The target was the phage head closure protein from Epibacterium ulvae.

Target sequence: MHLIERVEFHSPLEERDRLGGRKPRWNSEFPTRAAFQYLRGGEKVLAGRIAGTQTLIATIRKSDLSDGVENSWMMLDRATGKEYAIRGIEPNRDKPRQYLDILCETVT

Starting nanobody, numbered sequentially along the chain: QVQLQESGGGLVQAGGSLRLSCAASGSISSFNYMGWYRQAPGKLRELVAAISKDGITNYADSVKGRFTISRDNAKNTVYLQMNSLKAEDTAVYYCNAKLLTSTGLELYWGQGTQVTVSS

Structure prediction before any mutation:
């Protein structure tokens, strides 16, 4: 398993600015390493946002921190700044006690 | 208070070129990521190009080979060189910046600049 990608998981944050408006922000929860498997368009995307959308499976090591990841969270690719919505979280098919597979889709 | 200001948009004939600029103002260090999104009428906003503080770039497939993103970290300014423009490049282009702090990720957006490509 080659976990070469640097990612960071963020939980949603509702924060009001000084003027009372909502400011988009994310809480940084934890960084980790991931392996990306890029999926062809339309393979898992059922939301109708296929054009311009990139879907991948991010495999990460299981830990107390990764067990807390939820579908409302966001995965940030630290190298590029790409944001991914989390669409599903499953134990890794080959090594389910050691790794999680996270279905990710680009955020628009 | 951080503000992003785009410039360089306008009307151009197909095959032509434009250079967009986005300058950040306010007291802040260099952003971790800067980039450009675009939105055409009736469509979702899409990423066009992004560049990290370290110069790592990412492009939408539809613009690869035609657009080049660059940045000046000292000036907190990002540029988008758009060559070989096509009618489908017509959109409002939005500057985006991301700052990783010790507690979270902060997102900043510009107001947008119109790019219109006539055939």
């Amino acid at each position: 398993m080659h976990l070469i990608e640097r990612v960071e998981f963020h939980s949603p944050l509702e924060e009001r600015d000084r003027l009372g408006g909502r400011k988009p922000r994310w809480n940084s929860e934890f960084p980790t390493r991931a392996a990306f498997q890029y999926l062809r368009g339309g393979e898992k995307v059922l939301a109708g946002r296929i054009a311009g959308t990139q879907t991948l499976i991010a495999t990460i090591r299981k830990s107390d921190l990764s067990d807390g990841v939820e579908n409302s969270w966001m995965m940030l690719d630290r190298a590029t700044g790409k944001e991914y919505a989390i669409r599903g979280i499953e134990p890794n098919r080959d090594k389910p006690r050691q790794y999680l597979d996270i279905l990710c889709e680009t955020v628009t | 208070q951080v503000q992003l200001q785009e410039s360089g948009g306008g009307l151009v004939q197909a095959g032509g070129s434009l250079r967009l600029s986005c300058a950040a103002s306010g007291s802040i260090s260099s952003f971790n990521y800067m980039g450009w999104y675009r939105q055409a009428p009736g469509k979702l906003r899409e990423l066009v190009a992004a560049i990290s503080k370290d110069g790592i770039t990412n492009y939408a497939d539809s613009v690869k080979g035609r657009f080049t993103i660059s940045r000046d970290n000292a000036k907190n300014t990002v540029y988008l060189q758009m060559n070989s423009l096509k009618a489908e490049d017509t959109a409002v282009y939005y500057c985006n910046a991301k700052l990783l702090t010790s507690t979270g990720l902060e997102l900043y957006w510009g107001q947008g600049t119109q790019v219109t490509v006539s055939s």

Every structure and every change in binding described here was predicted by computation, not measured.

The first trial was p.Leu100Thr + p.Gly104Arg + p.Leu107Asp, all in the binder's CDR3. Leu100 had rested against target Leu76 and Arg78, Gly104 had skirted target residues 26 to 28, and Leu107 had grazed target Pro24, Trp26 and Glu83. The starting design was predicted to remain by far the better binder, so it stayed the current lead. The variant had no reliable pose, and no single mutation could be blamed.

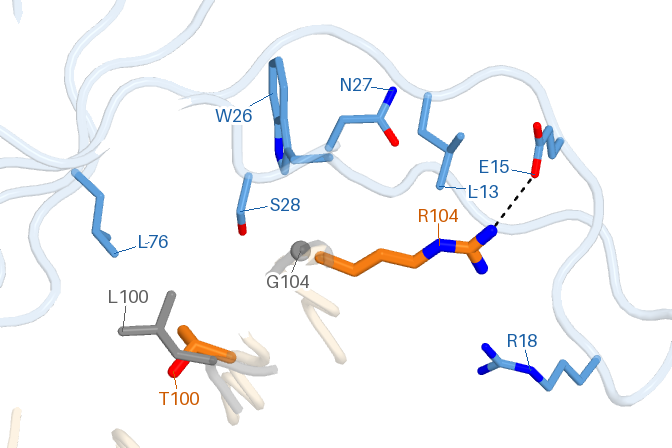
p.Gly104Arg and p.Leu100Thr near target Trp26, Ser28 and Leu76, with old side chains gray, new ones orange and target residues blue. Throughout, dashed lines are the polar contacts of just the one model drawn; only those that persist from model to model count as bonds in the text.

Trial 2, p.Lys98Tyr, replaced a CDR3 lysine that formed a salt bridge with target Glu83. The predicted consequence was greatly weakened binding. The variant found no convincing position on the target. Tyrosine cannot supply a positive charge, so the ion pair was probably an important anchor.

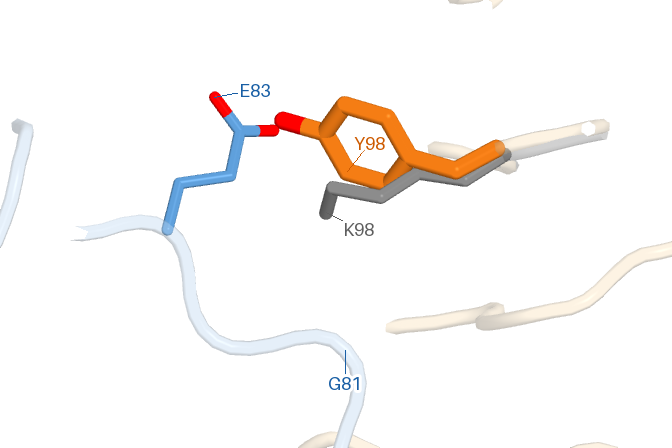
p.Lys98Tyr laid onto the earlier pose, beside target Gly81 and Glu83.

Trial 3 was p.Leu105Met. This CDR3 leucine lay against target Trp26, and their backbones shared a hydrogen bond. The mutation seemed to leave predicted affinity about intact, and the current lead was kept. Methionine preserved both interactions and also reached target Leu76, suggesting that a flexible hydrophobic chain could serve as well as leucine.

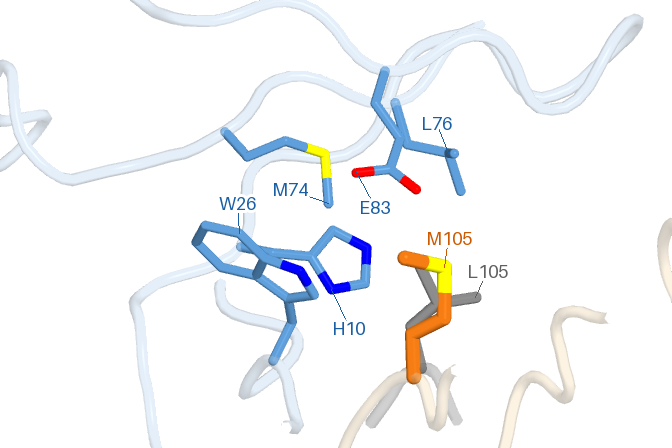
p.Leu105Met among target His10, Trp26 and Leu76.

Trial 4, p.Gly104Lys, changed only the glycine that skirted target Trp26, Asn27 and Ser28. The computed verdict was sharply reduced binding. No dependable complex emerged. A long, positive side chain may have been unwelcome so near target Arg25, which would also fit the arginine in trial 1.

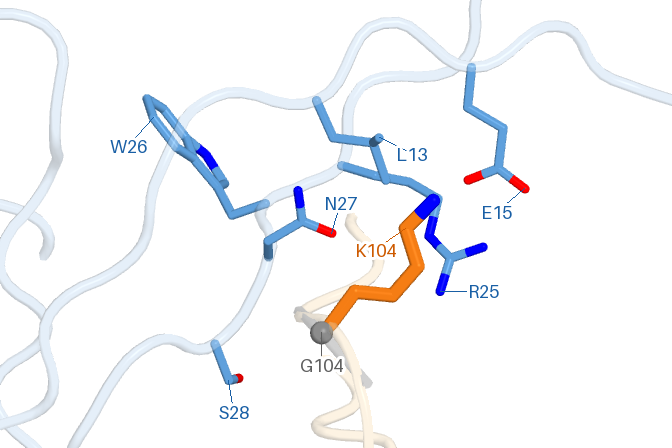
p.Gly104Lys laid onto the earlier pose, near target Arg25, Trp26 and Ser28.

Trial 5 took us to CDR1 with p.Tyr33Asn. The tyrosine lay against target Arg78, Thr80 and Gly81 and hydrogen-bonded to the Arg78 backbone. In the prediction, the variant looked like a far worse binder than the current lead. Its placement was uncertain. Asparagine can form hydrogen bonds, but it was presumably too short to span the gap or cover the loop as the ring had.

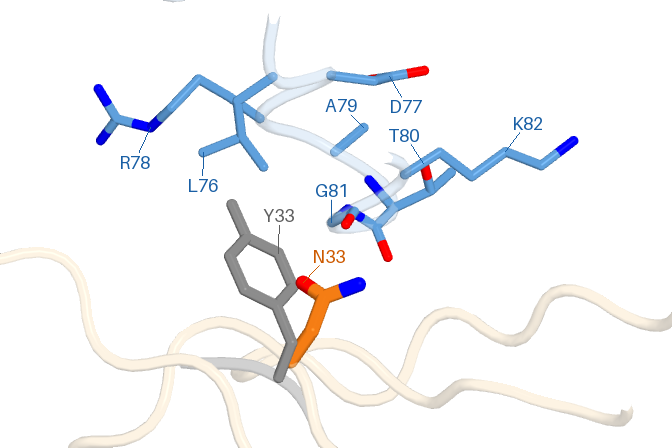
p.Tyr33Asn laid onto the earlier pose, facing target Arg78, Thr80 and Gly81.

In trial 6, the binder was altered by p.Tyr33Arg + p.Ile56Arg + p.Leu105Ile. Tyr33 had held the target loop around Arg78, Ile56 in CDR2 had touched target Ala79, and Leu105 had paired with target Trp26. The modelled grip was loosened. No trustworthy pose was found. Two new positive charges near target Arg78 and Lys82 might have contributed, but the three mutations could not be separated.

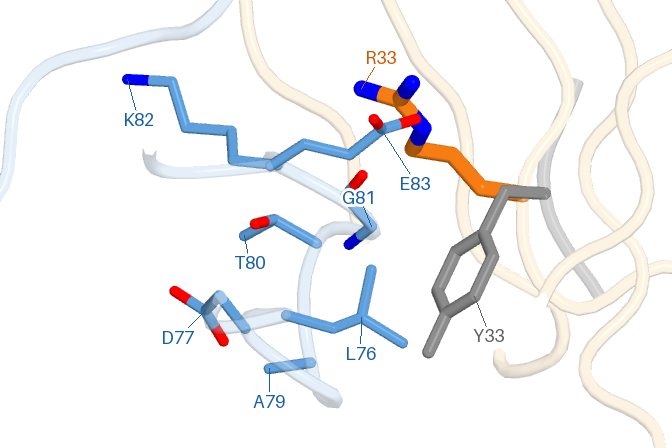
p.Tyr33Arg laid onto the earlier pose, near target Ala79, Thr80 and Lys82.

Trial 7, p.Tyr33Phe, removed just the hydroxyl from the tyrosine bonded to the backbone of target Arg78. The current lead was expected to remain the better binder. Again the pose was uncertain, although the loss was smaller than with asparagine. Taken together, the two single mutations suggested that both ring and hydroxyl mattered.

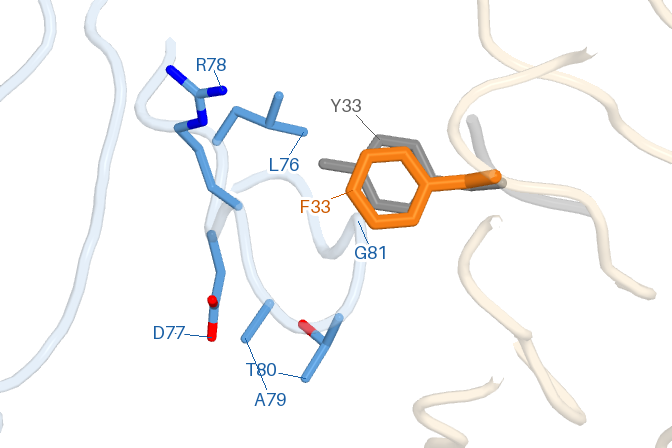
p.Tyr33Phe beside target Arg78, Thr80 and Gly81.

Trial 8 was p.Asn58Trp, at a CDR2 position that touched target Lys82. The predicted consequence was strengthened binding, and this variant became the current lead. Tryptophan contacted both Thr80 and Lys82 on the target, while elsewhere binder Tyr108 settled against target Lys23. The broad indole probably covered the threonine methyl and the lysine's hydrocarbon stem better than asparagine could.

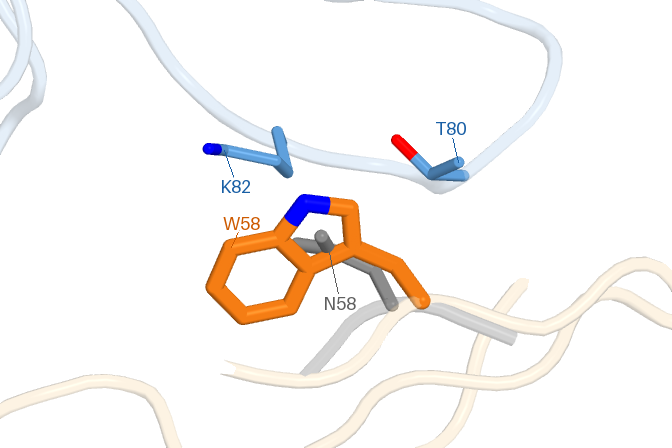
p.Asn58Trp next to target Thr80 and Lys82.

Trial 9, p.Tyr108Gln, replaced the CDR3 tyrosine now resting on target Lys23. It seemed to diminish predicted affinity severely. The variant could not be placed with confidence. An aromatic face suits a lysine side chain, and glutamine may have lost that fit or given the binder's own loop less support.

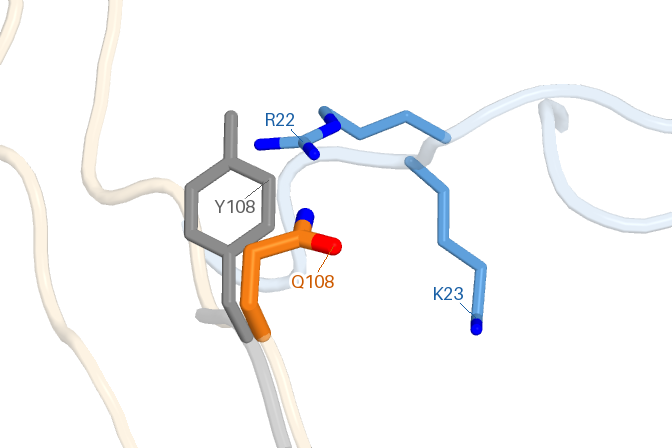
p.Tyr108Gln near target Arg22 and Lys23.

Trial 10 combined p.Ala50Lys + p.Thr103Ser + p.Tyr108Gln. Ala50 in CDR2 had grazed target Thr80, Thr103 in CDR3 had made a backbone hydrogen bond with target Ser28, and Tyr108 had met target Lys23. The computed verdict was greatly reduced binding. There was no reliable pose to inspect. Since p.Tyr108Gln had been so costly alone, we learned little about its companions.

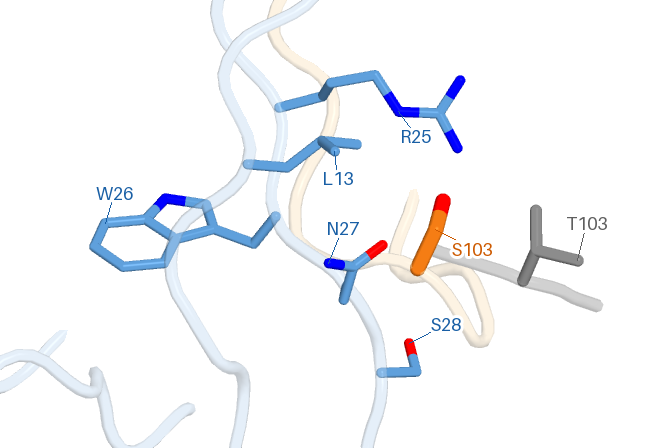
p.Thr103Ser laid onto the earlier pose, near target Asn27 and Ser28.

Trial 11, p.Phe31Leu, changed a CDR1 residue with no lasting target contact. The modelled variant looked like neither a better nor a worse binder, and the current lead stood. Leucine also stayed clear of the target, which probably explained the indifference.

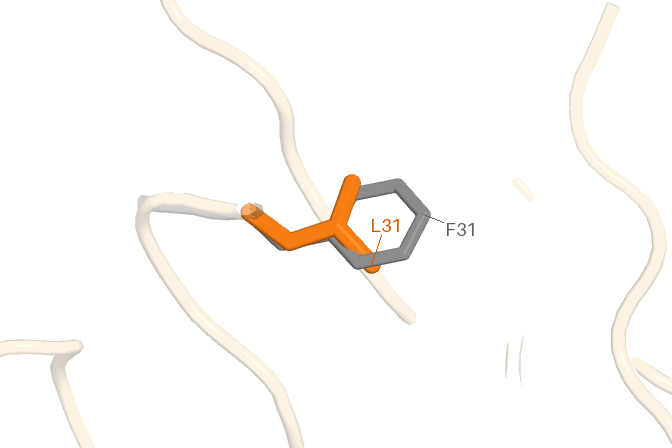
p.Phe31Leu, with no target residue close enough to be drawn.

In trial 12, the binder was altered by p.Leu107Asp alone. In the current lead, this leucine's backbone hydrogen-bonded to that of target Pro24. The predicted grip was loosened drastically. No credible pose remained. Aspartate has the same backbone groups, so the likelier trouble was a negative charge in a hydrophobic spot near target Trp26 and Glu83. This mutation might have been enough to explain trial 1.

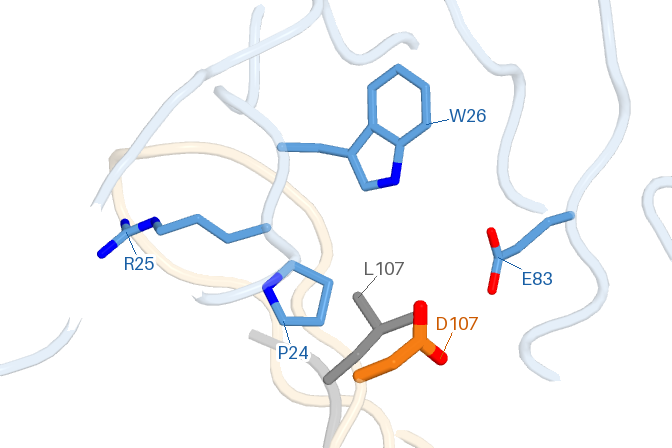
p.Leu107Asp laid onto the earlier pose, among target Pro24, Trp26 and Glu83.

Trial 13 was p.Gly104His, at the glycine that made only glancing contact with target residues 26 to 28. The current lead was predicted to be outperformed by a wide margin, and the variant took its place. Histidine lay against target Leu13 and formed a backbone hydrogen bond to target Ser28. Binder Lys98 also gained a hydrogen bond to the backbone of target Gly81, and binder Leu105 reached target His10. Evidently there was room at 104. A largely neutral side chain may have filled it and steadied the loop without the charge that lysine brought.

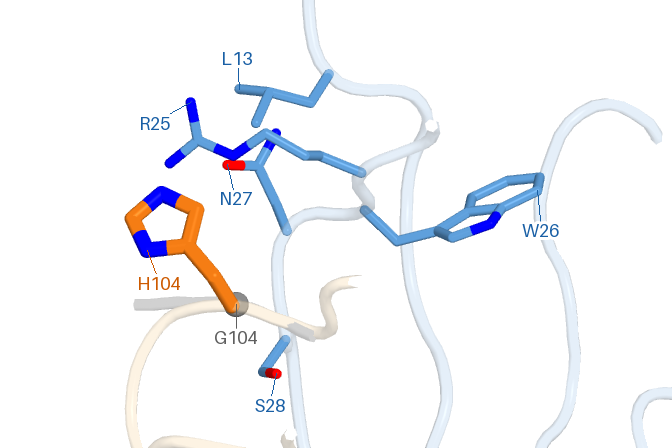
p.Gly104His near target Leu13, Asn27 and Ser28.

Trial 14 was p.Ser52Asp + p.Leu100Tyr + p.His104Ile. Ser52 in CDR2 had brushed target Ala79, Leu100 now lay only loosely among target Glu8, His10, Ser28, Leu76 and Arg78, and His104 had engaged target Leu13 and Ser28. The predicted consequence was much weaker binding. Asp52 made no lasting contact, Tyr100 hydrogen-bonded to target Glu8 and His10, and Ile104 touched target Leu13, Arg25 and Asn27 but lacked the Ser28 bond. Binder Leu44 gained target Thr53, whereas Trp58 lost target Lys82 and Leu105 lost target Leu76. The new contacts may have come at the price of a shifted fit, though no one mutation could be singled out.

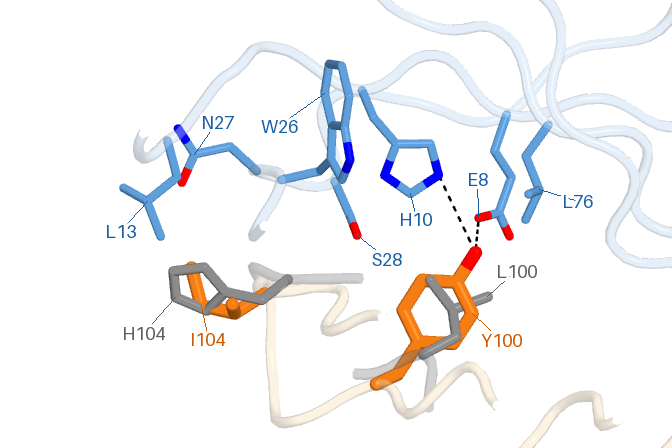
p.His104Ile and p.Leu100Tyr near target Glu8, His10, Leu13 and Asn27.

Trial 15 brought together p.Tyr33Phe + p.Asp54Asn + p.Leu105Arg. Tyr33 still held the target's Arg78 loop, Asp54 in CDR2 had no stable contact, and Leu105 sat among target His10, Trp26 and Leu76. The set seemed to diminish computed affinity greatly. The complex was poorly defined. Losing the tyrosine hydroxyl had already proved costly, and placing arginine in a mostly hydrophobic patch plausibly added to the damage.

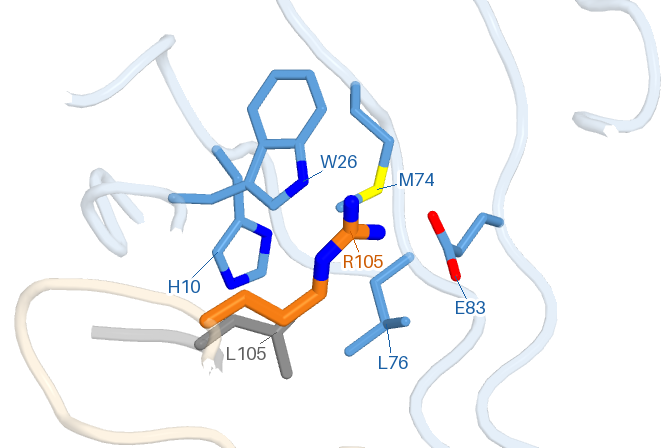
p.Leu105Arg laid onto the earlier pose, among target His10, Trp26 and Leu76.

Trial 16 was p.Phe31Leu + p.His104Leu + p.Leu107Ile. Phe31 had stayed off the target, His104 had engaged target Leu13 and Ser28, and Leu107 had shared a backbone bond with target Pro24. The predicted verdict was improved binding, and all three mutations entered the current lead. Leu31 remained out of contact, Leu104 kept the Ser28 bond without touching Leu13, and Ile107 added packing on Pro24 to its backbone bond. Binder Thr101 gained a backbone hydrogen bond to target Ser28, and framework Trp109 met target Arg22, although binder Arg45 also approached that like charge. Because p.Phe31Leu alone had been neutral, the CDR3 pair more likely produced the gain, but neither was isolated.

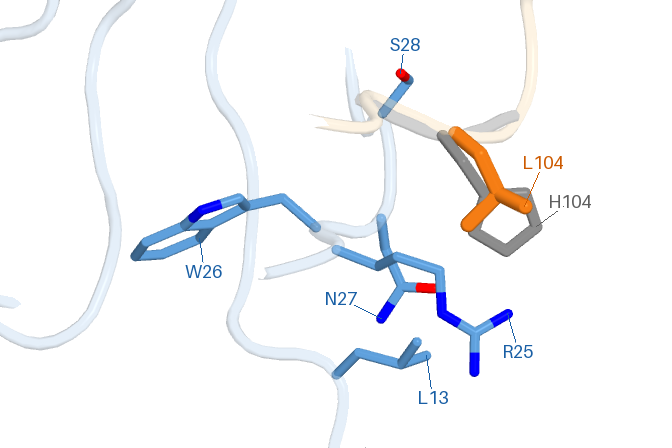
p.His104Leu near target Leu13, Asn27 and Ser28.

Trial 17, p.Leu105Ile, changed the leucine that lay against target His10 and Trp26 and bonded to the Trp26 backbone. The modelled variant looked like a far worse binder than the current lead. Isoleucine kept those contacts and added target Leu76, so its own contacts did not explain the drop. Binder Thr101, however, lost its bond to target Ser28. Branching next to the backbone, which neither leucine nor methionine has, may have disturbed the loop.

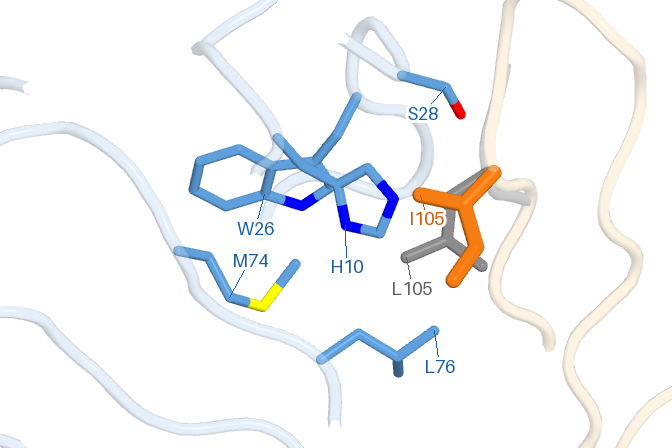
p.Leu105Ile among target His10, Trp26, Ser28 and Leu76.

The best design overall came from trial 16 and carried p.Phe31Leu + p.Asn58Trp + p.Gly104Leu + p.Leu107Ile relative to the start. It was predicted to bind far better than the starting nanobody, with a confidently modelled interface.

Its sequence: QVQLQESGGGLVQAGGSLRLSCAASGSISSLNYMGWYRQAPGKLRELVAAISKDGITWYADSVKGRFTISRDNAKNTVYLQMNSLKAEDTAVYYCNAKLLTSTLLEIYWGQGTQVTVSS

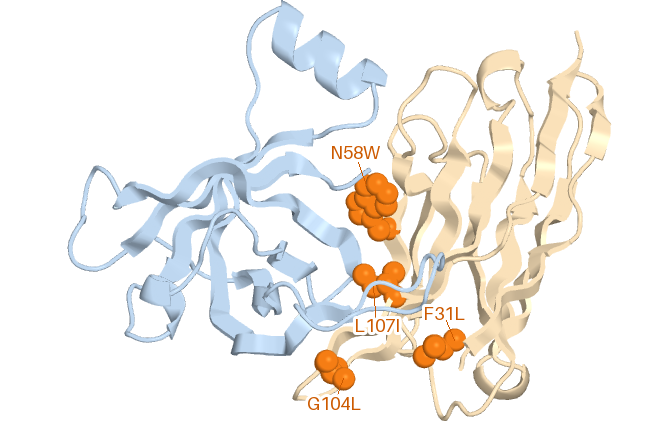
The whole final complex, with the target pale blue, the binder pale orange and side chains that differ from the start shown as orange spheres.

So what did this target want? The predictions favored a CDR3 running along target Pro24 to Ser28, held by backbone hydrogen bonds from binder positions 101, 103, 104, 105 and 107. Within that stretch they favored histidine or leucine at 104, leucine or methionine at 105, and hydrophobic leucine or isoleucine at 107. On the neighboring surface, they favored binder Tyr33, with both ring and hydroxyl, against the target's Arg78 loop, a large aromatic at 58 over target Thr80 and Lys82, and a positive Lys98 facing target Glu83. Binder Tyr108 was worth keeping too, although its contact with target Lys23 was not part of the final interface.

The predictions argued against lysine at 104, aspartate at 107, isoleucine at 105, and giving up Tyr33, Lys98 or Tyr108. Extra contacts alone were no guarantee of a predicted gain: the favored designs added packing while preserving the salt bridge and the backbone pairing.